The target is the starvation-inducible DNA-binding protein from the Terrabacteria group.

Target sequence: MTTIKSPLSKEAREVAGKALQGALVDLLDLALVGKQAHWNVYGRHFRSIHLQLDEVVAFARTSSDTVAERAVAIGVAADGRASTIAETSGLPPIDAGQLSDDDVVKLFIDAFGTIIGRMRERIDVTADPDPVTQDVLIGITSELEKQYWMFQAELA

Starting minibinder: DELEKLKKELRAYMESFMRDMERSFERYFEFFEEHVKDADEETKKQFMEQFMDFMEWKFEVKMRRLRKMMKAIEEAEEEEEEEHQ

Predicted complex (target, then binder):
Amino acid sequence: MTTIKSPLSKEAREVAGKALQGALVDLLDLALVGKQAHWNVYGRHFRSIHLQLDEVVAFARTSSDTVAERAVAIGVAADGRASTIAETSGLPPIDAGQLSDDDVVKLFIDAFGTIIGRMRERIDVTADPDPVTQDVLIGITSELEKQYWMFQAELA
Amino acid sequence: DELEKLKKELRAYMESFMRDMERSFERYFEFFEEHVKDADEETKKQFMEQFMDFMEWKFEVKMRRLRKMMKAIEEAEEEEEEEHQ
């Protein structure tokens, strides 16, 4: 196994790595929760929510790849194992079984609000030790905000 | 050299900063026209306030980095002046 050399100090790598790992887990869980809801949603607004959840999953998967690749680039192994997600995700839980369209919208408003808050903290702590990681996280957070608006508009 | 590298990085950052802010405004106005313009006034106010909070936050984060980059250039210019005296 070849370790990638890191341009960051040990302390900077630990801060940036922790931020990236937390983001990775949250985004991977967003994809899982998104698919769970996508399969099980019902109600009058089923079709629009069903399609929107596909966009959420696609974004979450692409963003998780971006985060994992940044982690590896600074010399930090990415950990996306199912047990790690279950233990450390920040997302609210999703119930098993069928989900009404209204419950899905409320769930994702809560999920996006939570993820955005956690991302803003990660962006704050990476400002000095790793501005490149900060920039990556800002870009992802901008898209999370757009998805947040989409689900809030579904309530309107 | 070091000073020229810093100036190139500053220019690239300023361009990226402006493009990102423009893209965010474009996304908001497109979203508003498509999904929000016919909502009640309280909903419109909530979206506008949320967008303004997001933009203020992002602008401040990016401005902090811009200030640091400009300070680094000032320090590099001072070092070059000292070497030539």

All structures and effects on binding described here were computed rather than measured.

## Trial 1: D53T

The substitution D53T, in the binder's second helix, caused a large decrease in predicted affinity. In the starting design, D53 formed a salt bridge with target R120. Threonine is neutral and cannot replace that charge pairing, and its branched β-carbon is also awkward in a helix. Either could have contributed, but the variant could not be placed on the target with confidence, so its own contacts were unknown. The starting design remained the current lead.

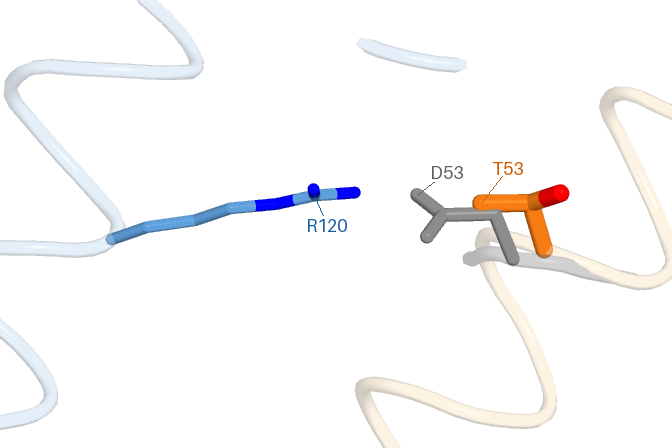
D53T is shown beside target R120, with the old side chain in gray, the new one in orange and the target in blue. These views use one predicted model apiece and draw its polar contacts as dashes; only those that persist from model to model count as bonds in the text.

## Trial 2: Q50I

One turn earlier on the same helix, Q50I ranked worse than the current lead. Binder Q50 had made a hydrogen bond to target Q152, something the hydrocarbon side chain of isoleucine cannot do. No reliable bound structure emerged for the variant. A reasonable inference is that the extra hydrophobic surface did not make up for taking a partner away from the target's amide. Glutamine was kept.

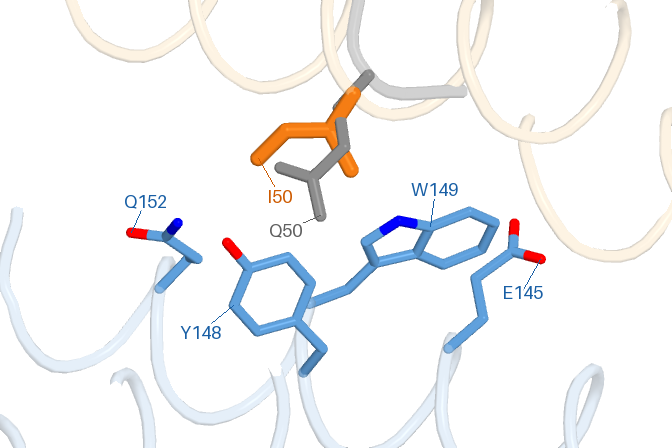
Q50I is shown with target E145, Y148, W149 and Q152.

## Trial 3: R65Q

With R65Q, farther along helix 2, the modelled interaction got weaker. Binder R65 had rested against target P131, a reminder that arginine offers a long packing surface as well as a charge. Glutamine is shorter and may have made that contact less well in this design, although the variant's placement was too uncertain to tell. The substitution was not carried into the next trial.

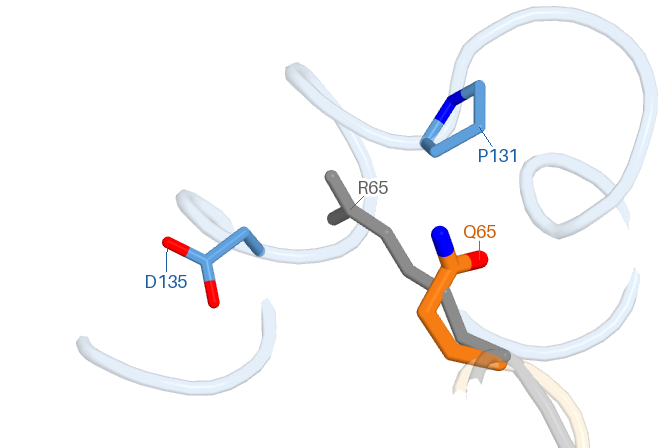
The R65Q site is drawn with target P131 and D135.

## Trial 4: R65I

At the same position, R65I was computed to be highly unfavorable relative to the current lead. If the contact between binder R65 and target P131 had needed only a nonpolar surface, isoleucine might have served, yet the prediction gave no dependable arrangement of the complex. Isoleucine carries its bulk close to the backbone and has no polar tip, so the result suggests that reach, flexibility or polarity mattered here. The starting design was retained.

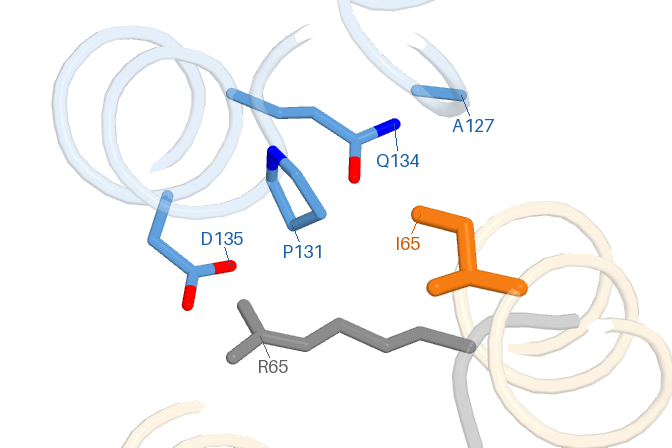
R65I appears alongside target A127, P131, Q134 and D135.

## Trial 5: F31M

In the binder's first helix, F31M gave a design expected to be a much weaker binder. F31 had nestled against target W149 and M150, a hydrophobic patch well suited to a broad, rigid aromatic ring. Methionine is also hydrophobic, but it is narrower and loses more conformational freedom when held in place. The ring's shape was probably important, though there was no trustworthy model of the variant complex to confirm this. Phenylalanine stayed.

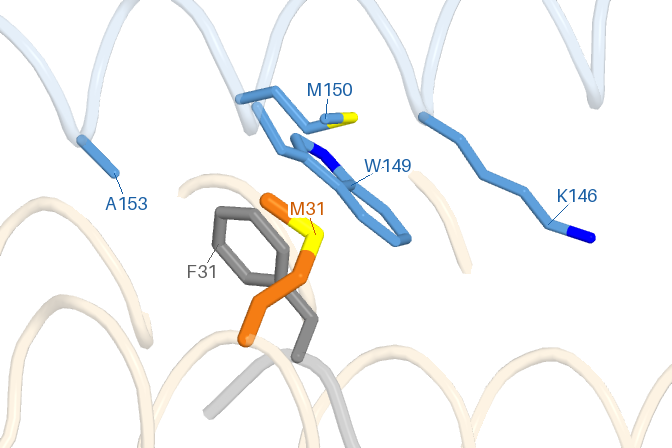
F31M is shown among target K146, W149, M150 and A153.

## Trial 6: K68N

Predicted affinity fell sharply with K68N, in helix 2. Binder K68 had formed a salt bridge with D128, in a target loop at one end of the binding site. Asparagine has neither the charge nor the length of lysine, and the variant's position on the target was left unresolved. The salt bridge may have helped to hold down that end of the binder, and the current lead kept its lysine.

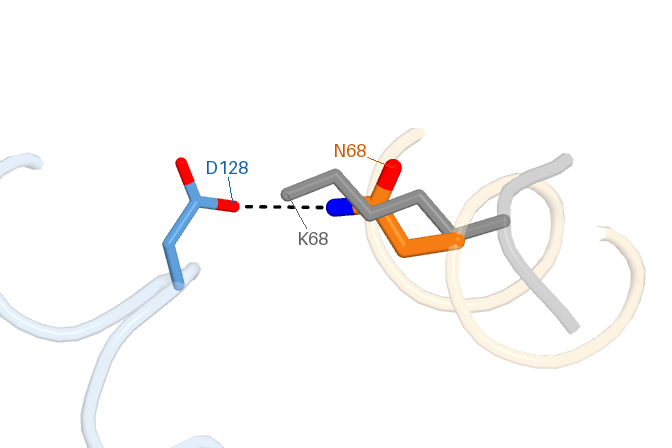
K68N is drawn next to target D128.

## Trial 7: K62R

The helix 2 substitution K62R increased predicted affinity. Lysine at this position had made no consistent contact with the target, whereas arginine formed a salt bridge with target D135 and lay against target I138. Elsewhere, binder Q50 picked up a packing contact with target W149.

Both side chains are positive, so the gain probably came from geometry. Arginine reaches a little farther, and its flat guanidinium group pairs well with a carboxylate while leaving surface available for a hydrophobic neighbor. The K62R design became the current lead.

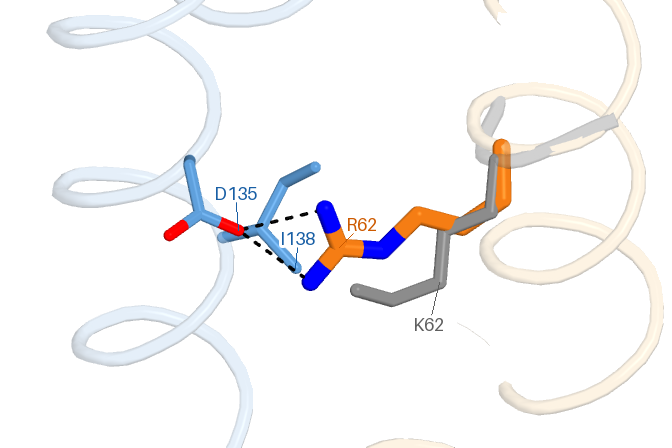
K62R is shown with target D135 and I138.

## Trial 8: R62Q

Changing the new arginine, in R62Q, made the modelled interaction far weaker. Glutamine can form hydrogen bonds, but it cannot reproduce the salt bridge to target D135, and its shorter chain may also have fallen short of target I138. The variant had no convincing bound orientation in which to check this. The result was consistent with a need for both charge and reach, and R62 was retained.

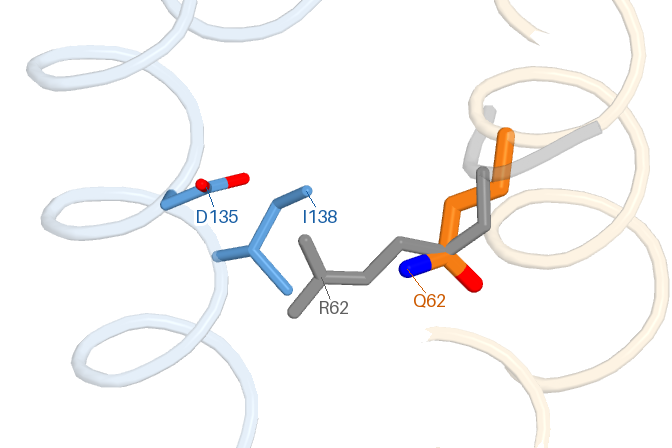
The close-up shows R62Q with target D135 and I138.

## Trial 9: V61A

Next door on helix 2, V61A ranked far worse than the current lead. Binder V61 had been in hydrophobic contact with target I123. Alanine is the better helix former, so a lower helical propensity is an unlikely explanation. More plausibly, trimming the side chain to a methyl group left a gap in the packing, although the alanine complex was too uncertain to inspect. Valine was kept.

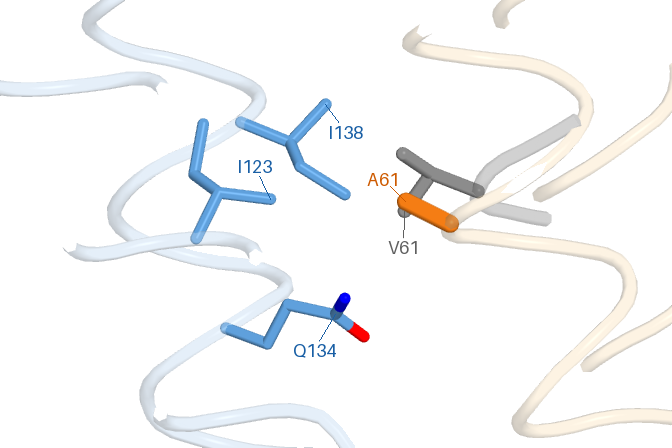
V61A is drawn with target I123, Q134 and I138.

## Trial 10: R65Q

R65Q was tried again, now on the design carrying K62R, and the modelled interaction got stronger. Glutamine preserved the contact that arginine had made with target P131 and added a hydrogen bond to the backbone of target A127. New hydrogen bonds also appeared along helix 1, from binder Y13, S16 and D20 to target Q134, D135 and S142, respectively. In exchange, binder R27 lost a hydrogen bond to the backbone of target S142, binder Q50 no longer touched target W149, and the salt bridge between binder D53 and target R120 disappeared.

Such widespread changes suggest that the binder settled somewhat differently on the target. The same substitution had been unfavorable in trial 3, and the only sequence difference was K62R. Perhaps R62 held this stretch of helix where the shorter glutamine could be useful. The K62R/R65Q design became the current lead.

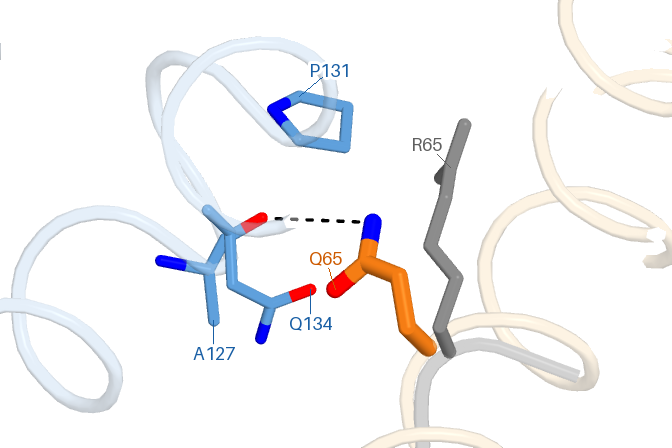
R65Q is shown here with target A127, P131 and Q134.

## Trial 11: A39M

A39M, in the loop between the binder's helices, was computed to be favorable. Alanine had not engaged the target in any stable way, while methionine reached target A153 and A156. A long, flexible, nonpolar side chain can adapt to the shallow surface that alanines present. The gain most likely came from extending the hydrophobic patch already occupied by binder F31 and F47. The substitution was carried forward, making K62R/R65Q/A39M the current lead.

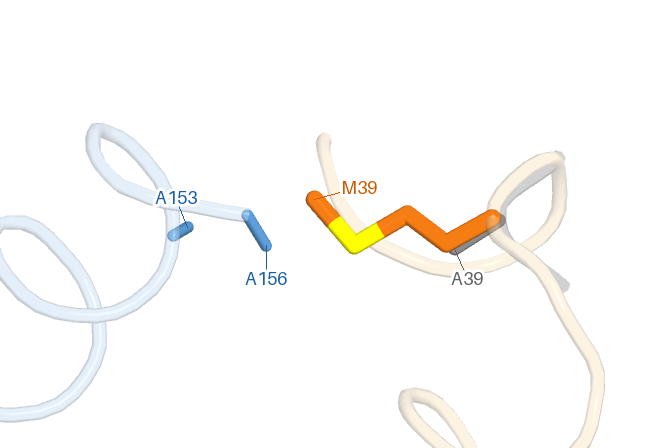
A39M appears with target A153 and A156.

## Trial 12: F54V

Predicted affinity decreased with F54V, in helix 2. The ring of binder F54 had spanned target T141, S142 and E145, and valine touched only E145. Nearby, binder K58 gained a salt bridge with target E145 but lost its contact with target I138. Even polar residues offer carbon surface for a ring to cover, and the new charge pair apparently did not compensate for the lost packing. F54 stayed in place.

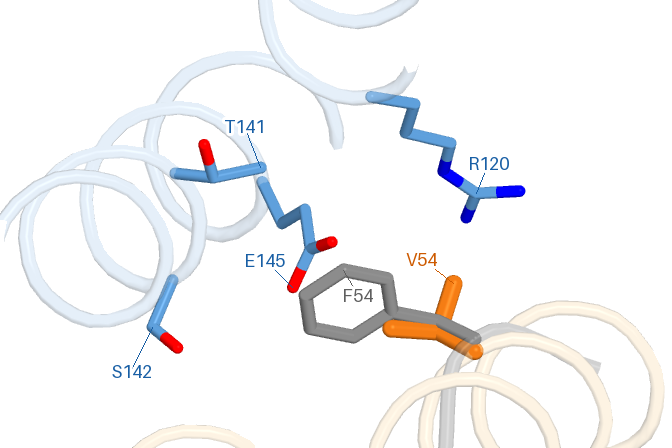
F54V is shown with target R120, T141, S142 and E145.

## Trial 13: R62L

The R62L variant was expected to be a weaker binder than the current lead. Leucine gave up the salt bridge to target D135 and, despite being hydrophobic, did not maintain the contact with target I138. Binder K58 also came away from I138, while binder Y13 and V61 gained contacts with target P131 and I123, respectively.

Lysine, glutamine and leucine had now each ranked below arginine at position 62. It seems that neither charge, polarity nor hydrophobicity alone could match arginine's combination of reach and charge pairing, and R62 was kept.

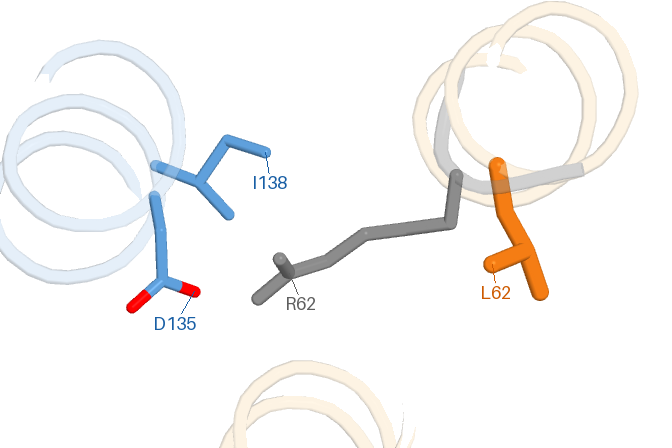
R62L is drawn beside target D135 and I138.

## Trial 14: R64Y

R64Y, also in helix 2, ranked worse. Binder R64 had only grazed target D124, whereas tyrosine lay against target A127 and D128 and made a hydrogen bond to D128. Binder W57 and V61 gained packing with target T141 and I123, respectively, and target Q134 exchanged its hydrogen bond with binder Y13 for one with binder Q65. The interface looked more extensive, so the contacts do not explain the outcome. The current lead was unchanged.

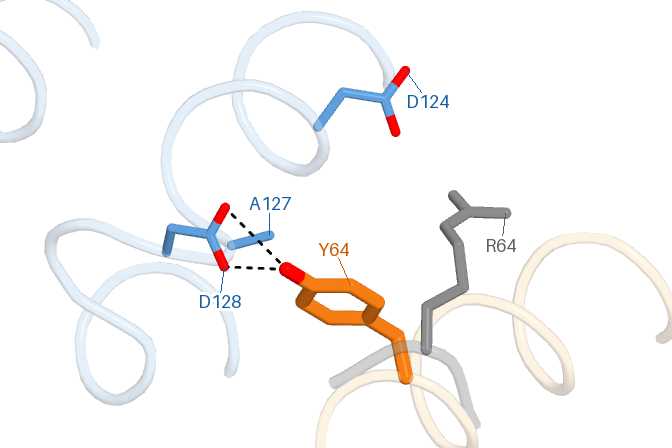
R64Y is shown with target D124, A127 and D128.

## Trial 15: Y28S

In helix 1, Y28S weakened the modelled interaction. Binder Y28 had leaned against target W149, and serine still touched that residue, but binder R27 lost its packing against target K146. Serine can cover much less of a tryptophan than tyrosine can, so the surviving contact was probably a poorer one. The ring may also have helped to position the neighboring R27. Tyrosine was retained.

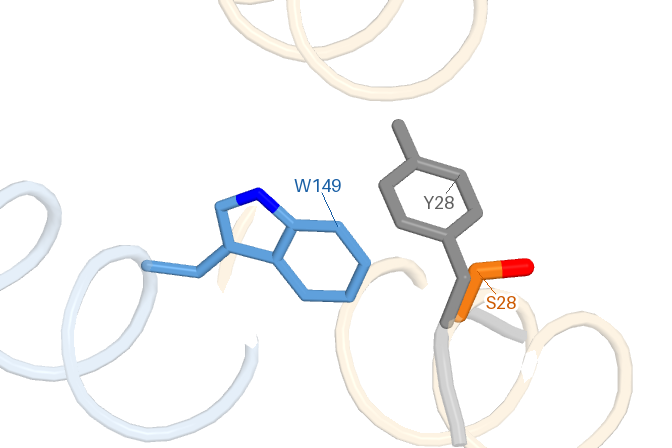
Y28S is drawn with target W149.

## The final design and what the target favors

The best design of the run was A39M/K62R/R65Q. It ranked far better than the starting design, and its interface was predicted with confidence.

Final sequence: DELEKLKKELRAYMESFMRDMERSFERYFEFFEEHVKDMDEETKKQFMEQFMDFMEWKFEVRMRQLRKMMKAIEEAEEEEEEEHQ

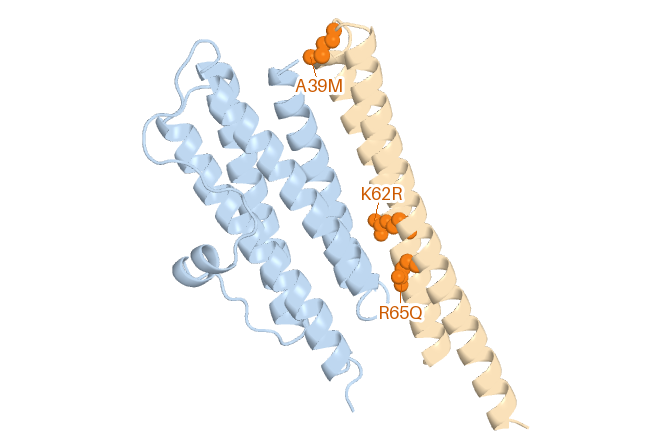
The whole final complex is shown with the target in pale blue, the binder in pale orange and the side chains that differ from the start as orange spheres.

The predictions favor large hydrophobic side chains around target W149, M150 and A153. Binder Y28, F31, F47 and F51 supplied aromatic rings there, although F47 and F51 were never varied, and M39 extended the patch to target A156. At its edge, binder Q50 was a better partner for target Q152 than isoleucine. Toward the middle of the site, the preference is for a broad ring at binder position 54, across target T141, S142 and E145, and for valine over alanine at 61, even though V61 was not a steady contact in the final complex.

At the other end, the predictions favor long polar side chains: arginine at binder position 62 for target D135 and I138, lysine at 68 for target D128 and, with R62 present, glutamine at 65 for target A127 and P131. Binder Y13, S16 and D20 added hydrogen bonds from helix 1 but were not tested themselves. D53 and R64 ranked above their replacements, though neither had a firm target contact in the final model and D53 was tested only while its salt bridge was present.

The changes to avoid, by these predictions, are shrinking the aromatic residues or making them flexible, neutralizing the charges that face target D135 and D128, and putting aliphatic side chains at binder positions 50, 62 or 65. Extra contacts did not guarantee higher predicted affinity, and a substitution that ranks worse in one design can be worth revisiting once a neighbor has changed.